# Fitting an antibody to a Kribbella polyketide cyclase family protein

The starting design is an antibody Fv that sits against a polyketide cyclase/dehydrase/lipid transport protein from Kribbella, mostly through its heavy chain. All structures and binding outcomes here are computational estimates, and none has been measured.

Target: MAVADVSFARVVPFLTAERAAVVLGVDQANPAGVVVEADPGHRTVGMHGQYWYRGDYSFAEHPGGTLVTYRITNISGQPDALIKVWQRKVLRRQQQDVEAFAAALPEPNQLGWSVR

Starting design: VH: QVQLVQSGGEVKKPGASVKVSCKASGYGFIMVSISWVRQAPGQGLEWMGWIILHNGDTNYEQKFQGRVTMTTDTSTGTAYMELRSLTSDDTAVYYCARSQVNYDPPGPIFILDVWGQGTTVTVSS VL: DIQLTQSPDSLAVSLGERATINCKSSQSLYDPFPKKNFLAWYQQKPGQPPKLLIYWASDRYSGVPDRFSGSGSGTDFTLTISSLQAEDVAVYYCQQYYTELLTFGGGTKVDIK

Predicted structure:
Amino acid sequence: MAVADVSFARVVPFLTAERAAVVLGVDQANPAGVVVEADPGHRTVGMHGQYWYRGDYSFAEHPGGTLVTYRITNISGQPDALIKVWQRKVLRRQQQDVEAFAAALPEPNQLGWSVR
Amino acid sequence: QVQLVQSGGEVKKPGASVKVSCKASGYGFIMVSISWVRQAPGQGLEWMGWIILHNGDTNYEQKFQGRVTMTTDTSTGTAYMELRSLTSDDTAVYYCARSQVNYDPPGPIFILDVWGQGTTVTVSS
Amino acid sequence: DIQLTQSPDSLAVSLGERATINCKSSQSLYDPFPKKNFLAWYQQKPGQPPKLLIYWASDRYSGVPDRFSGSGSGTDFTLTISSLQAEDVAVYYCQQYYTELLTFGGGTKVDIK
Repeated sequence: MAVADVSFARVVPFLTAERAAVVLGVDQANPAGVVVEADPGHRTVGMHGQYWYRGDYSFAEHPGGTLVTYRITNISGQPDALIKVWQRKVLRRQQQDVEAFAAALPEPNQLGWSVR
Repeated sequence: QVQLVQSGGEVKKPGASVKVSCKASGYGFIMVSISWVRQAPGQGLEWMGWIILHNGDTNYEQKFQGRVTMTTDTSTGTAYMELRSLTSDDTAVYYCARSQVNYDPPGPIFILDVWGQGTTVTVSS
Repeated sequence: DIQLTQSPDSLAVSLGERATINCKSSQSLYDPFPKKNFLAWYQQKPGQPPKLLIYWASDRYSGVPDRFSGSGSGTDFTLTISSLQAEDVAVYYCQQYYTELLTFGGGTKVDIK
């Protein structure tokens, strides 16, 4: 998990698939087939491929701004142990991924957001 | 739209190093990889390696192992490619090209959908 | 490494006529998941960077004219320009992304006859 330098109240109204895609660097109709989704009611944005990979970012209040949590889920229906053996490198990078996302949230020169 | 803007052309002497930058703009870079592809005068495209921007993971073509280093500055969304021990055979246009990162089998998918303008590196003795 | 062999090295085609470019892979580029061939085609005009035309062997990238089509499966692939236009004069490259070590074909130069 990581803390973004932007208040929670300013982040939540802008949690949409379109804005999350910009932060993630994912074009809506990308050739790689990555799908970006948002669930504002559960204060999450995420993306998935077509087989096993789903990553979800969740947001909560924090004294320093907004707490960002990142969870990777296996959506293939195959046992988690099989996926973990094949994709260990991806799973070990979760902390780097959440830190990169949190650092990108308050970047108006990159995302066009002006949150402060 | 996503754009990749590369640093300007350079003239180098044999034995020197060159470091080329590639800045992504318009979108973030978390689920983005950058490939470096070069093209010698009158020749085809030669893939050198890729880097995943947000975590710095790299993979280099065997020919360049030990001579190339690809790095990223996550605060600016900039990828770098440094090529060391230059010879005249390294005279080429160096491109960066973007791919979306998708971890589904059989692994990361590298379709190069956005290309930088190219950086000309001339190595003359 | 996966080697890609393009043929011909160059061709000249009259305006409005059909151009056909072949790409042969040293091994199959087909994967039963996602049931796709891991091949892309690029166009490079003189003095310009390459531009993506086709991915997954047959899917046209956004903004690419309908006269460009890709076909083939496994080891044999074809790029077809159904009615050559003046702006199609370029070198065309195939590229595999079946492995993490990407490779390009040698290129095919297309000129107006």

Numbering runs sequentially along each chain. Antibody residues are marked heavy or light; all others belong to the target.

In CDR-H1, heavy Gly28, Ile30 and Met31 pair their backbones with target Val22 and Leu24. CDR-H3 reaches the target's Gln50 to Trp52 loop, while both chains gather around target Pro31. Each round makes a few swaps in the parent sequence, the best design so far.

## The CDR-H3 tip

Round 1: what do heavy G26N, Y103G and P105V do?

Prediction: they diminish binding, so the parent sequence stays. Heavy Tyr103 normally lies against Tyr53 and Val90 and hydrogen-bonds to Arg93, heavy Pro105 meets Tyr51 and Trp52, and heavy Gly26 grazes Val22. Losing both rings plausibly costs packing, but the variant cannot be placed reliably.

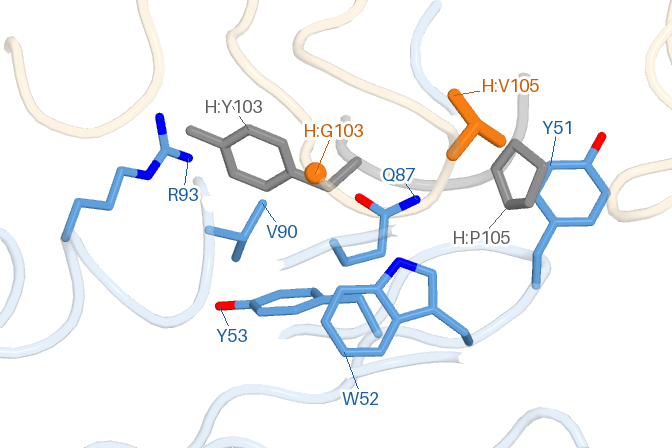
Heavy Y103G and P105V near Tyr51, Trp52, Tyr53 and Arg93, with old side chains gray, new ones orange and target residues blue. Throughout, dashed lines are the polar contacts of just the one model drawn; the description keeps to bonds found in a majority of the models.

Round 2: how do heavy Y27I and D104N fare?

Prediction: about level, and neither is kept. Heavy Asp104 hydrogen-bonds to the backbone from Gln50 through Tyr53, while asparagine bonds only to Gln50 and Tyr51. Heavy Ile27 keeps the tyrosine's contact with Gly25 and adds Val22 and Asp27, perhaps compensating.

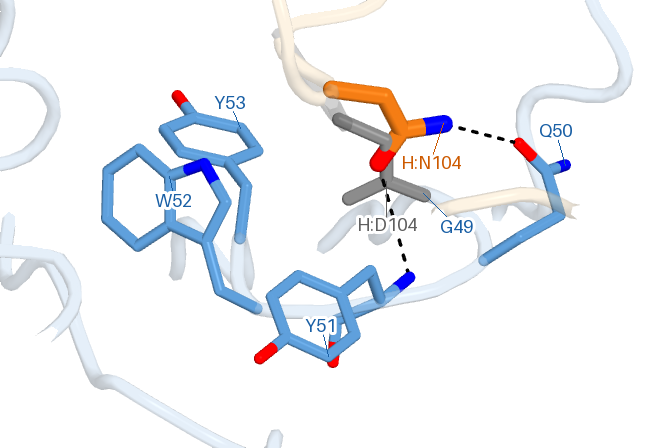
Heavy D104N beside target Gly49 through Tyr53.

Round 3: what about heavy D104E and D113N?

Prediction: binding is essentially unchanged, and the parent sequence stands. Heavy Glu104 preserves the aspartate's hydrogen bonds, as expected of a carboxylate facing backbone amides. Heavy Asn113 removes a negative charge near Asp27 but gives up Pro31, and heavy Arg98 loses its salt bridge to Asp27.

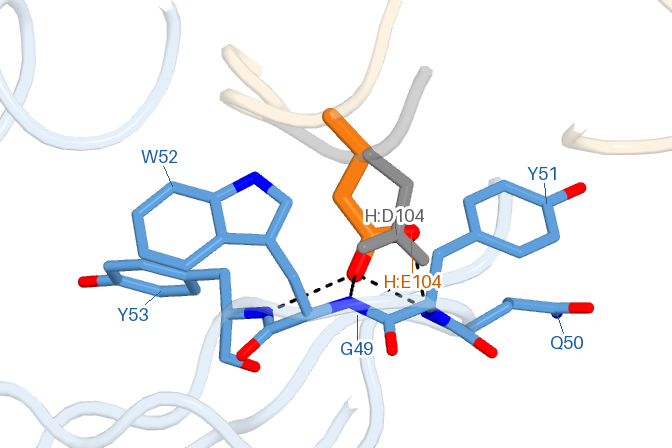
Heavy D104E with target Gly49 through Tyr53.

## The target's helix face and Asp27 loop

Round 4: where do heavy I30E and H54Y lead?

Prediction: the pair comes out far behind and is dropped. Heavy Ile30 nestles among Val23, Leu24, Ala100 and Phe101, and heavy His54 hydrogen-bonds to Asp97. A charge in that greasy pocket is a likely penalty, though no dependable structure emerges and the larger tyrosine could contribute.

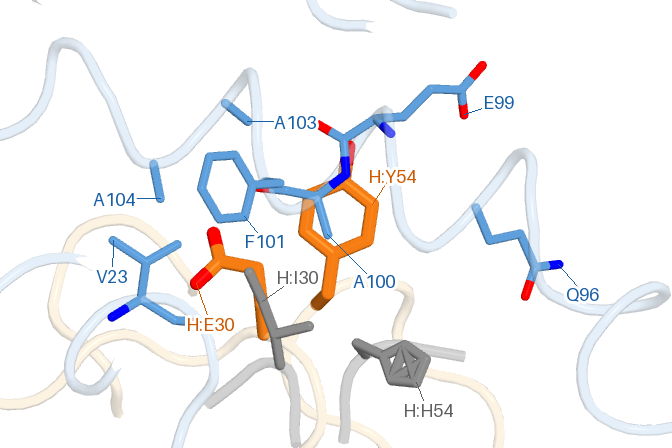
Heavy I30E and H54Y near target Val23, Gln96, Ala100 and Phe101.

Round 5: what follows from heavy F29M and D113Y with light F33L?

Prediction: they boost binding and enter the parent sequence. Heavy Asp113 sits near the like-charged Asp27; tyrosine instead rests against Asp27, Asn30 and Pro31. Since removing that charge brings no net gain in round 3, the added packing may matter. Light Leu33 could help too, keeping Tyr51 and adding Trp86, while heavy Met29, like the phenylalanine, only skims the target.

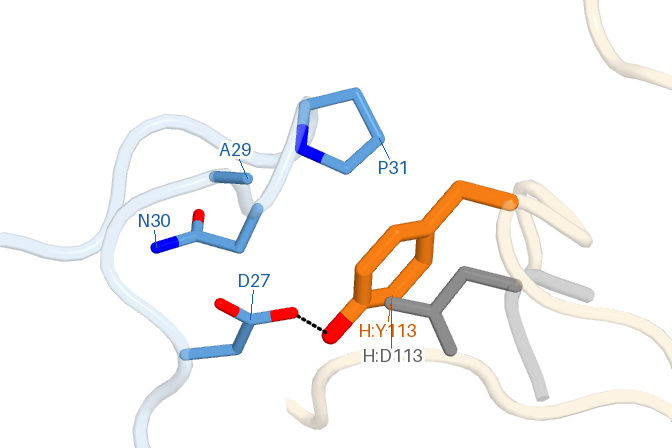
Heavy D113Y beside target Asp27, Asn30 and Pro31.

Round 6: how about heavy Y27E and M29F?

Prediction: this design comes out ahead and becomes the parent sequence. Heavy Tyr27 spreads over Ala21, Val22 and Gly25 through Asp27, whereas glutamate keeps Val22 and hydrogen-bonds to target Trp113. Heavy Phe29 returns, still with little contact. Heavy Asn55 gains a bond to Gln96 and heavy Arg98 regains its salt bridge, so polar contacts may explain the gain.

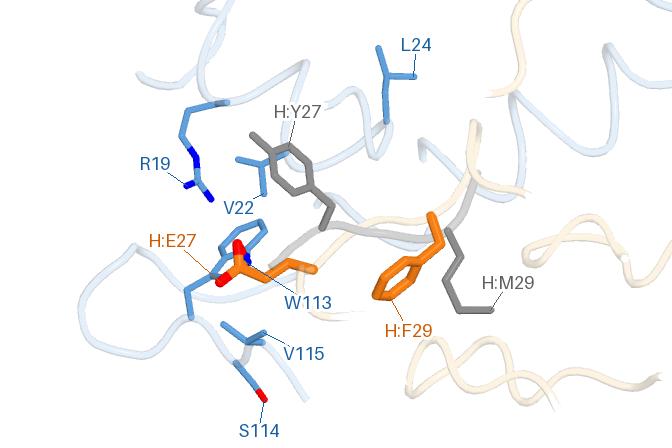
Heavy Y27E and M29F near target Val22, Leu24 and Trp113, with the old binder laid onto the new pose.

## Along CDR-H3 and CDR-H1

Round 7: what happens with heavy Y103F and F110H?

Prediction: the antibody is more likely to bind, and both swaps carry forward. Heavy Phe103 gives up the tyrosine's hydrogen bond to Arg93 but stays against Tyr53, Val90 and Arg93, adding packing with Trp52. The ring seems to matter more than the hydroxyl. Heavy position 110 makes no lasting contact in either design, leaving its share unclear.

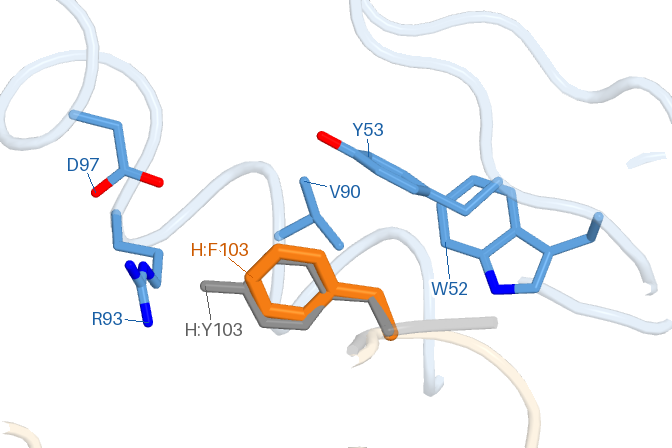
Heavy Y103F among target Trp52, Tyr53, Val90 and Arg93.

Round 8: how do heavy G28L and light D31N compare?

Prediction: they sharply diminish binding and are discarded. Heavy Leu28 loses the glycine's backbone bond to Val22, and heavy Ile30 loses its own to Leu24 and Arg93. Glycine may allow a close approach or backbone shape that leucine cannot match. Light position 31 has no stable contact before or after.

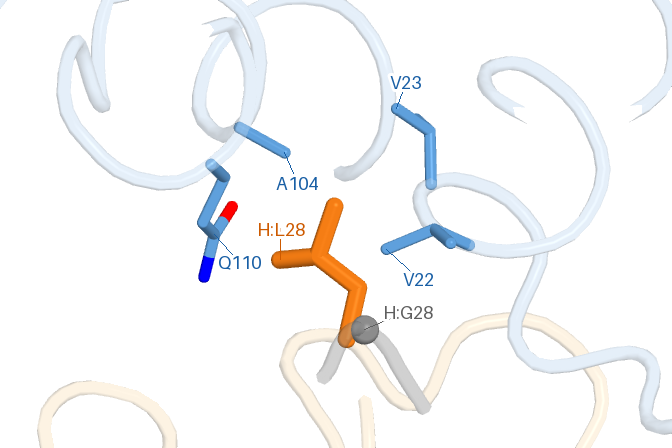
Heavy G28L near target Val22, Val23, Ala104 and Gln110.

Round 9: what do heavy M31V and N102I change?

Prediction: binding becomes less likely, so neither stays. Heavy Val31 retains the backbone bond to Leu24 and touches Met47, but lacks methionine's packing against Leu24 and Val26. Heavy Ile102 gains Tyr53 while forfeiting asparagine's hydrogen bond to the Ala32 backbone. Lost reach, lost polarity or both could be responsible.

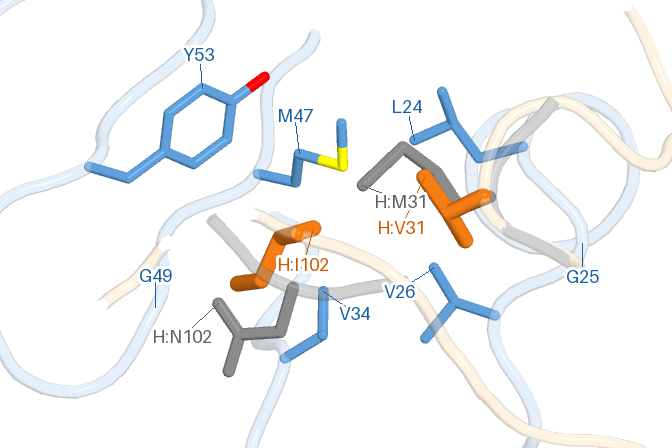
Heavy M31V and N102I among target Leu24, Val26, Val34, Met47 and Tyr53.

## Around target Pro31

Round 10: what comes of light Y55H and W56I?

Prediction: the pair comes out ahead and joins the parent sequence. Light His55 rests on Pro31 as the tyrosine does, while light Ile56 abandons the tryptophan's hydrogen bond to that residue's backbone. Light Leu33 picks up Leu82, and heavy Arg98 loses its salt bridge. These contacts do not readily explain the improvement.

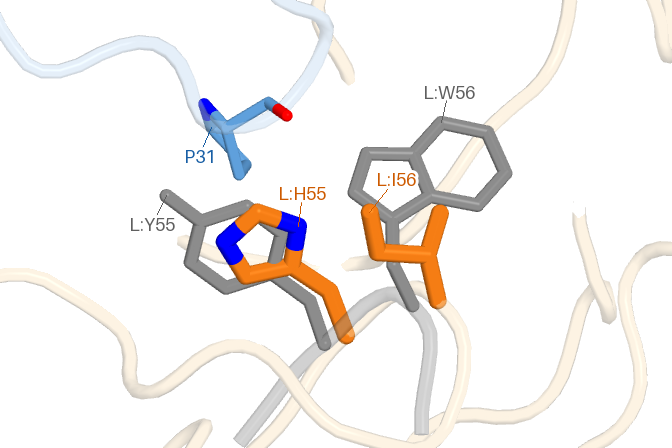
Light Y55H and W56I beside target Pro31.

Round 11: how do heavy E27W, Q100I and I111G fare?

Prediction: far behind the parent sequence, which stays. Heavy Gln100 hydrogen-bonds to the backbone of Gly25 and Asp27, which isoleucine's side chain cannot do, and heavy Gly111 loses the contact with Pro31. Heavy Trp27 trades target Leu111 for a broad patch around Gly25, apparently without offsetting the looser hold on this loop.

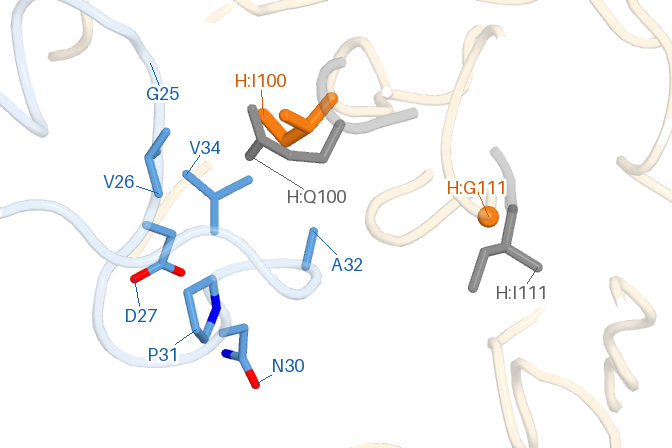
Heavy Q100I and I111G near target Gly25, Asp27, Pro31 and Ala32.

## CDR-H3 against the target helix

Round 12: what about heavy E27F, P106L and P108W?

Prediction: binding is much less likely, and the swaps are dropped. Heavy Leu106 loses the proline's backbone bond to Trp86, heavy Trp108 meets Arg93 instead of Lys89, and heavy Phe27 touches Gly25 instead of Leu111. The prolines may hold CDR-H3 in shape, though their effect is not isolated.

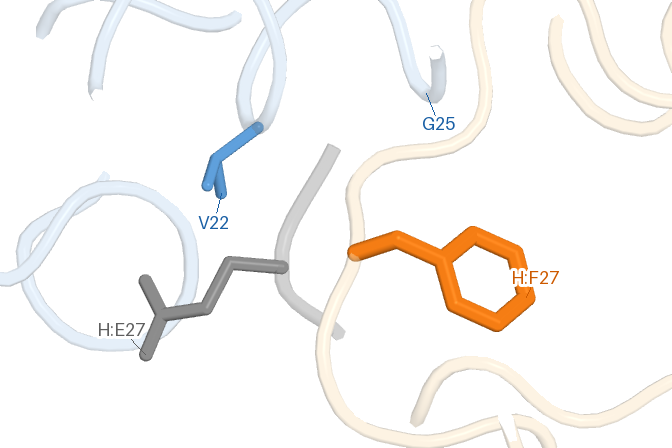
Heavy E27F near target Val22 and Gly25, with the old binder laid onto the new pose.

Round 13: where do heavy F29S, V32I and F103I lead?

Prediction: they greatly diminish binding and are set aside. Heavy Ile103 keeps Tyr53 but shifts to Val34 and Met47, leaving Lys89, Val90, Arg93 and the backbone bond to Trp52. A ring may be needed to span this gap. Heavy Ile32 still meets Gly25 and heavy Ser29 remains peripheral, yet neighboring heavy Ile30 loses its backbone bonds, so CDR-H1 may suffer too.

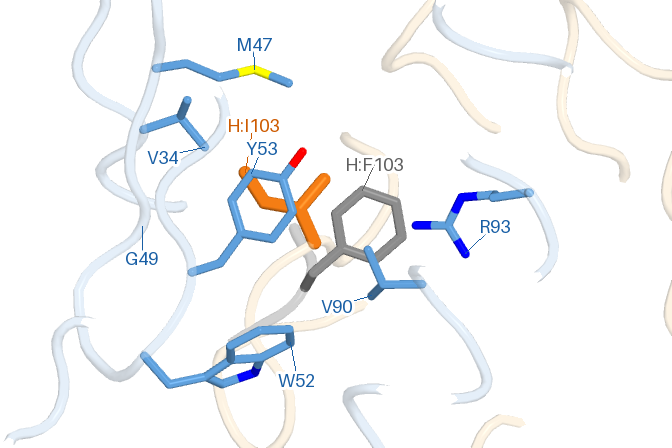
Heavy F103I among target Val34, Met47, Tyr53, Val90 and Arg93.

## The target stretch from Val22 to Pro31

Round 14: what do heavy R98D and light Y61F do?

Prediction: the variant falls far behind and is not kept. Heavy Arg98 hydrogen-bonds to the Gly25 backbone, and light Tyr61 leans on Pro31. Aspartate would probably lose that bond and repel Asp27, whereas phenylalanine preserves a ring. With no trustworthy placement of the variant, this remains an inference.

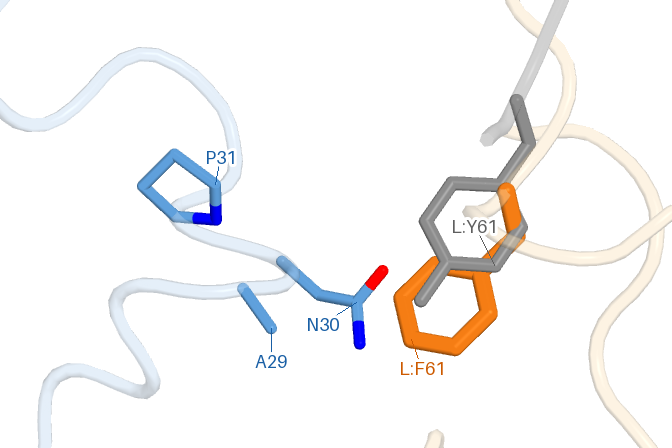
Light Y61F beside target Ala29, Asn30 and Pro31.

Round 15: how do heavy G28T and G107P compare?

Prediction: much less likely to bind, leaving the parent sequence in place. Heavy Thr28 bonds to the backbone of Val23 instead of Val22, and heavy Ile30 loses the same bonds as in round 8, again suggesting a need for glycine. Heavy Pro107 loses faint contacts with Trp86 and Lys89 and may also strain its loop.

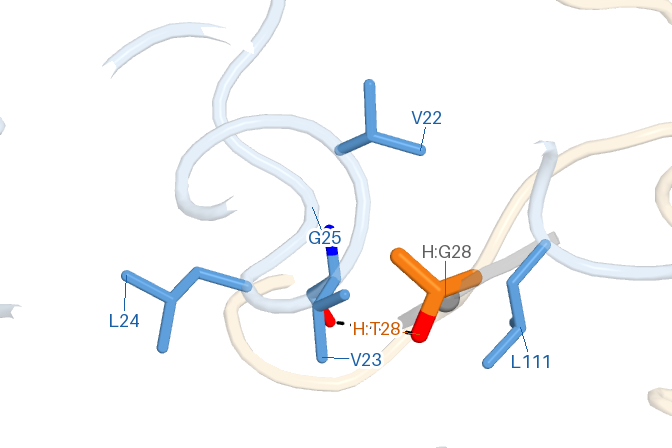
Heavy G28T beside target Val22 through Gly25 and Leu111.

## The whole interface

The best design comes from round 10 and finishes far ahead of the start in the prediction, with a confidently modelled interface. It carries heavy Y27E, Y103F, F110H and D113Y, plus light F33L, Y55H and W56I.

Final design: VH: QVQLVQSGGEVKKPGASVKVSCKASGEGFIMVSISWVRQAPGQGLEWMGWIILHNGDTNYEQKFQGRVTMTTDTSTGTAYMELRSLTSDDTAVYYCARSQVNFDPPGPIHILYVWGQGTTVTVSS VL: DIQLTQSPDSLAVSLGERATINCKSSQSLYDPLPKKNFLAWYQQKPGQPPKLLIHIASDRYSGVPDRFSGSGSGTDFTLTISSLQAEDVAVYYCQQYYTELLTFGGGTKVDIK

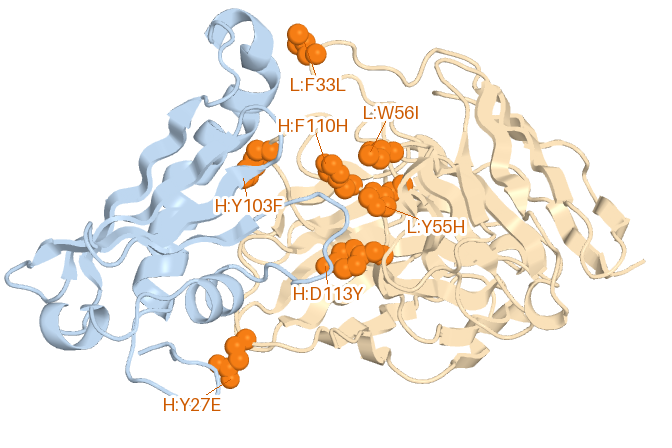
The final complex, with the target pale blue, the binder pale orange and side chains that differ from the start as orange spheres.

Because the swaps come in groups, preferences at single positions are inferred. In CDR-H1, the predictions favor backbone pairing with Val22 and Leu24, supported by glycine at heavy 28 and hydrophobic heavy Ile30 and Met31. In CDR-H3, they favor hydrogen-bond donors at heavy 98, 100 and 102, an aromatic ring at heavy 103, and an acceptor such as aspartate or glutamate at heavy 104. Around Pro31, they favor packing from heavy Ile111 and Tyr113 and rings at light 55 and 61.

The same predictions argue against adding a side chain at heavy 28, placing acids at heavy 30 or 98, removing the ring at heavy 103, or replacing the CDR-H3 prolines.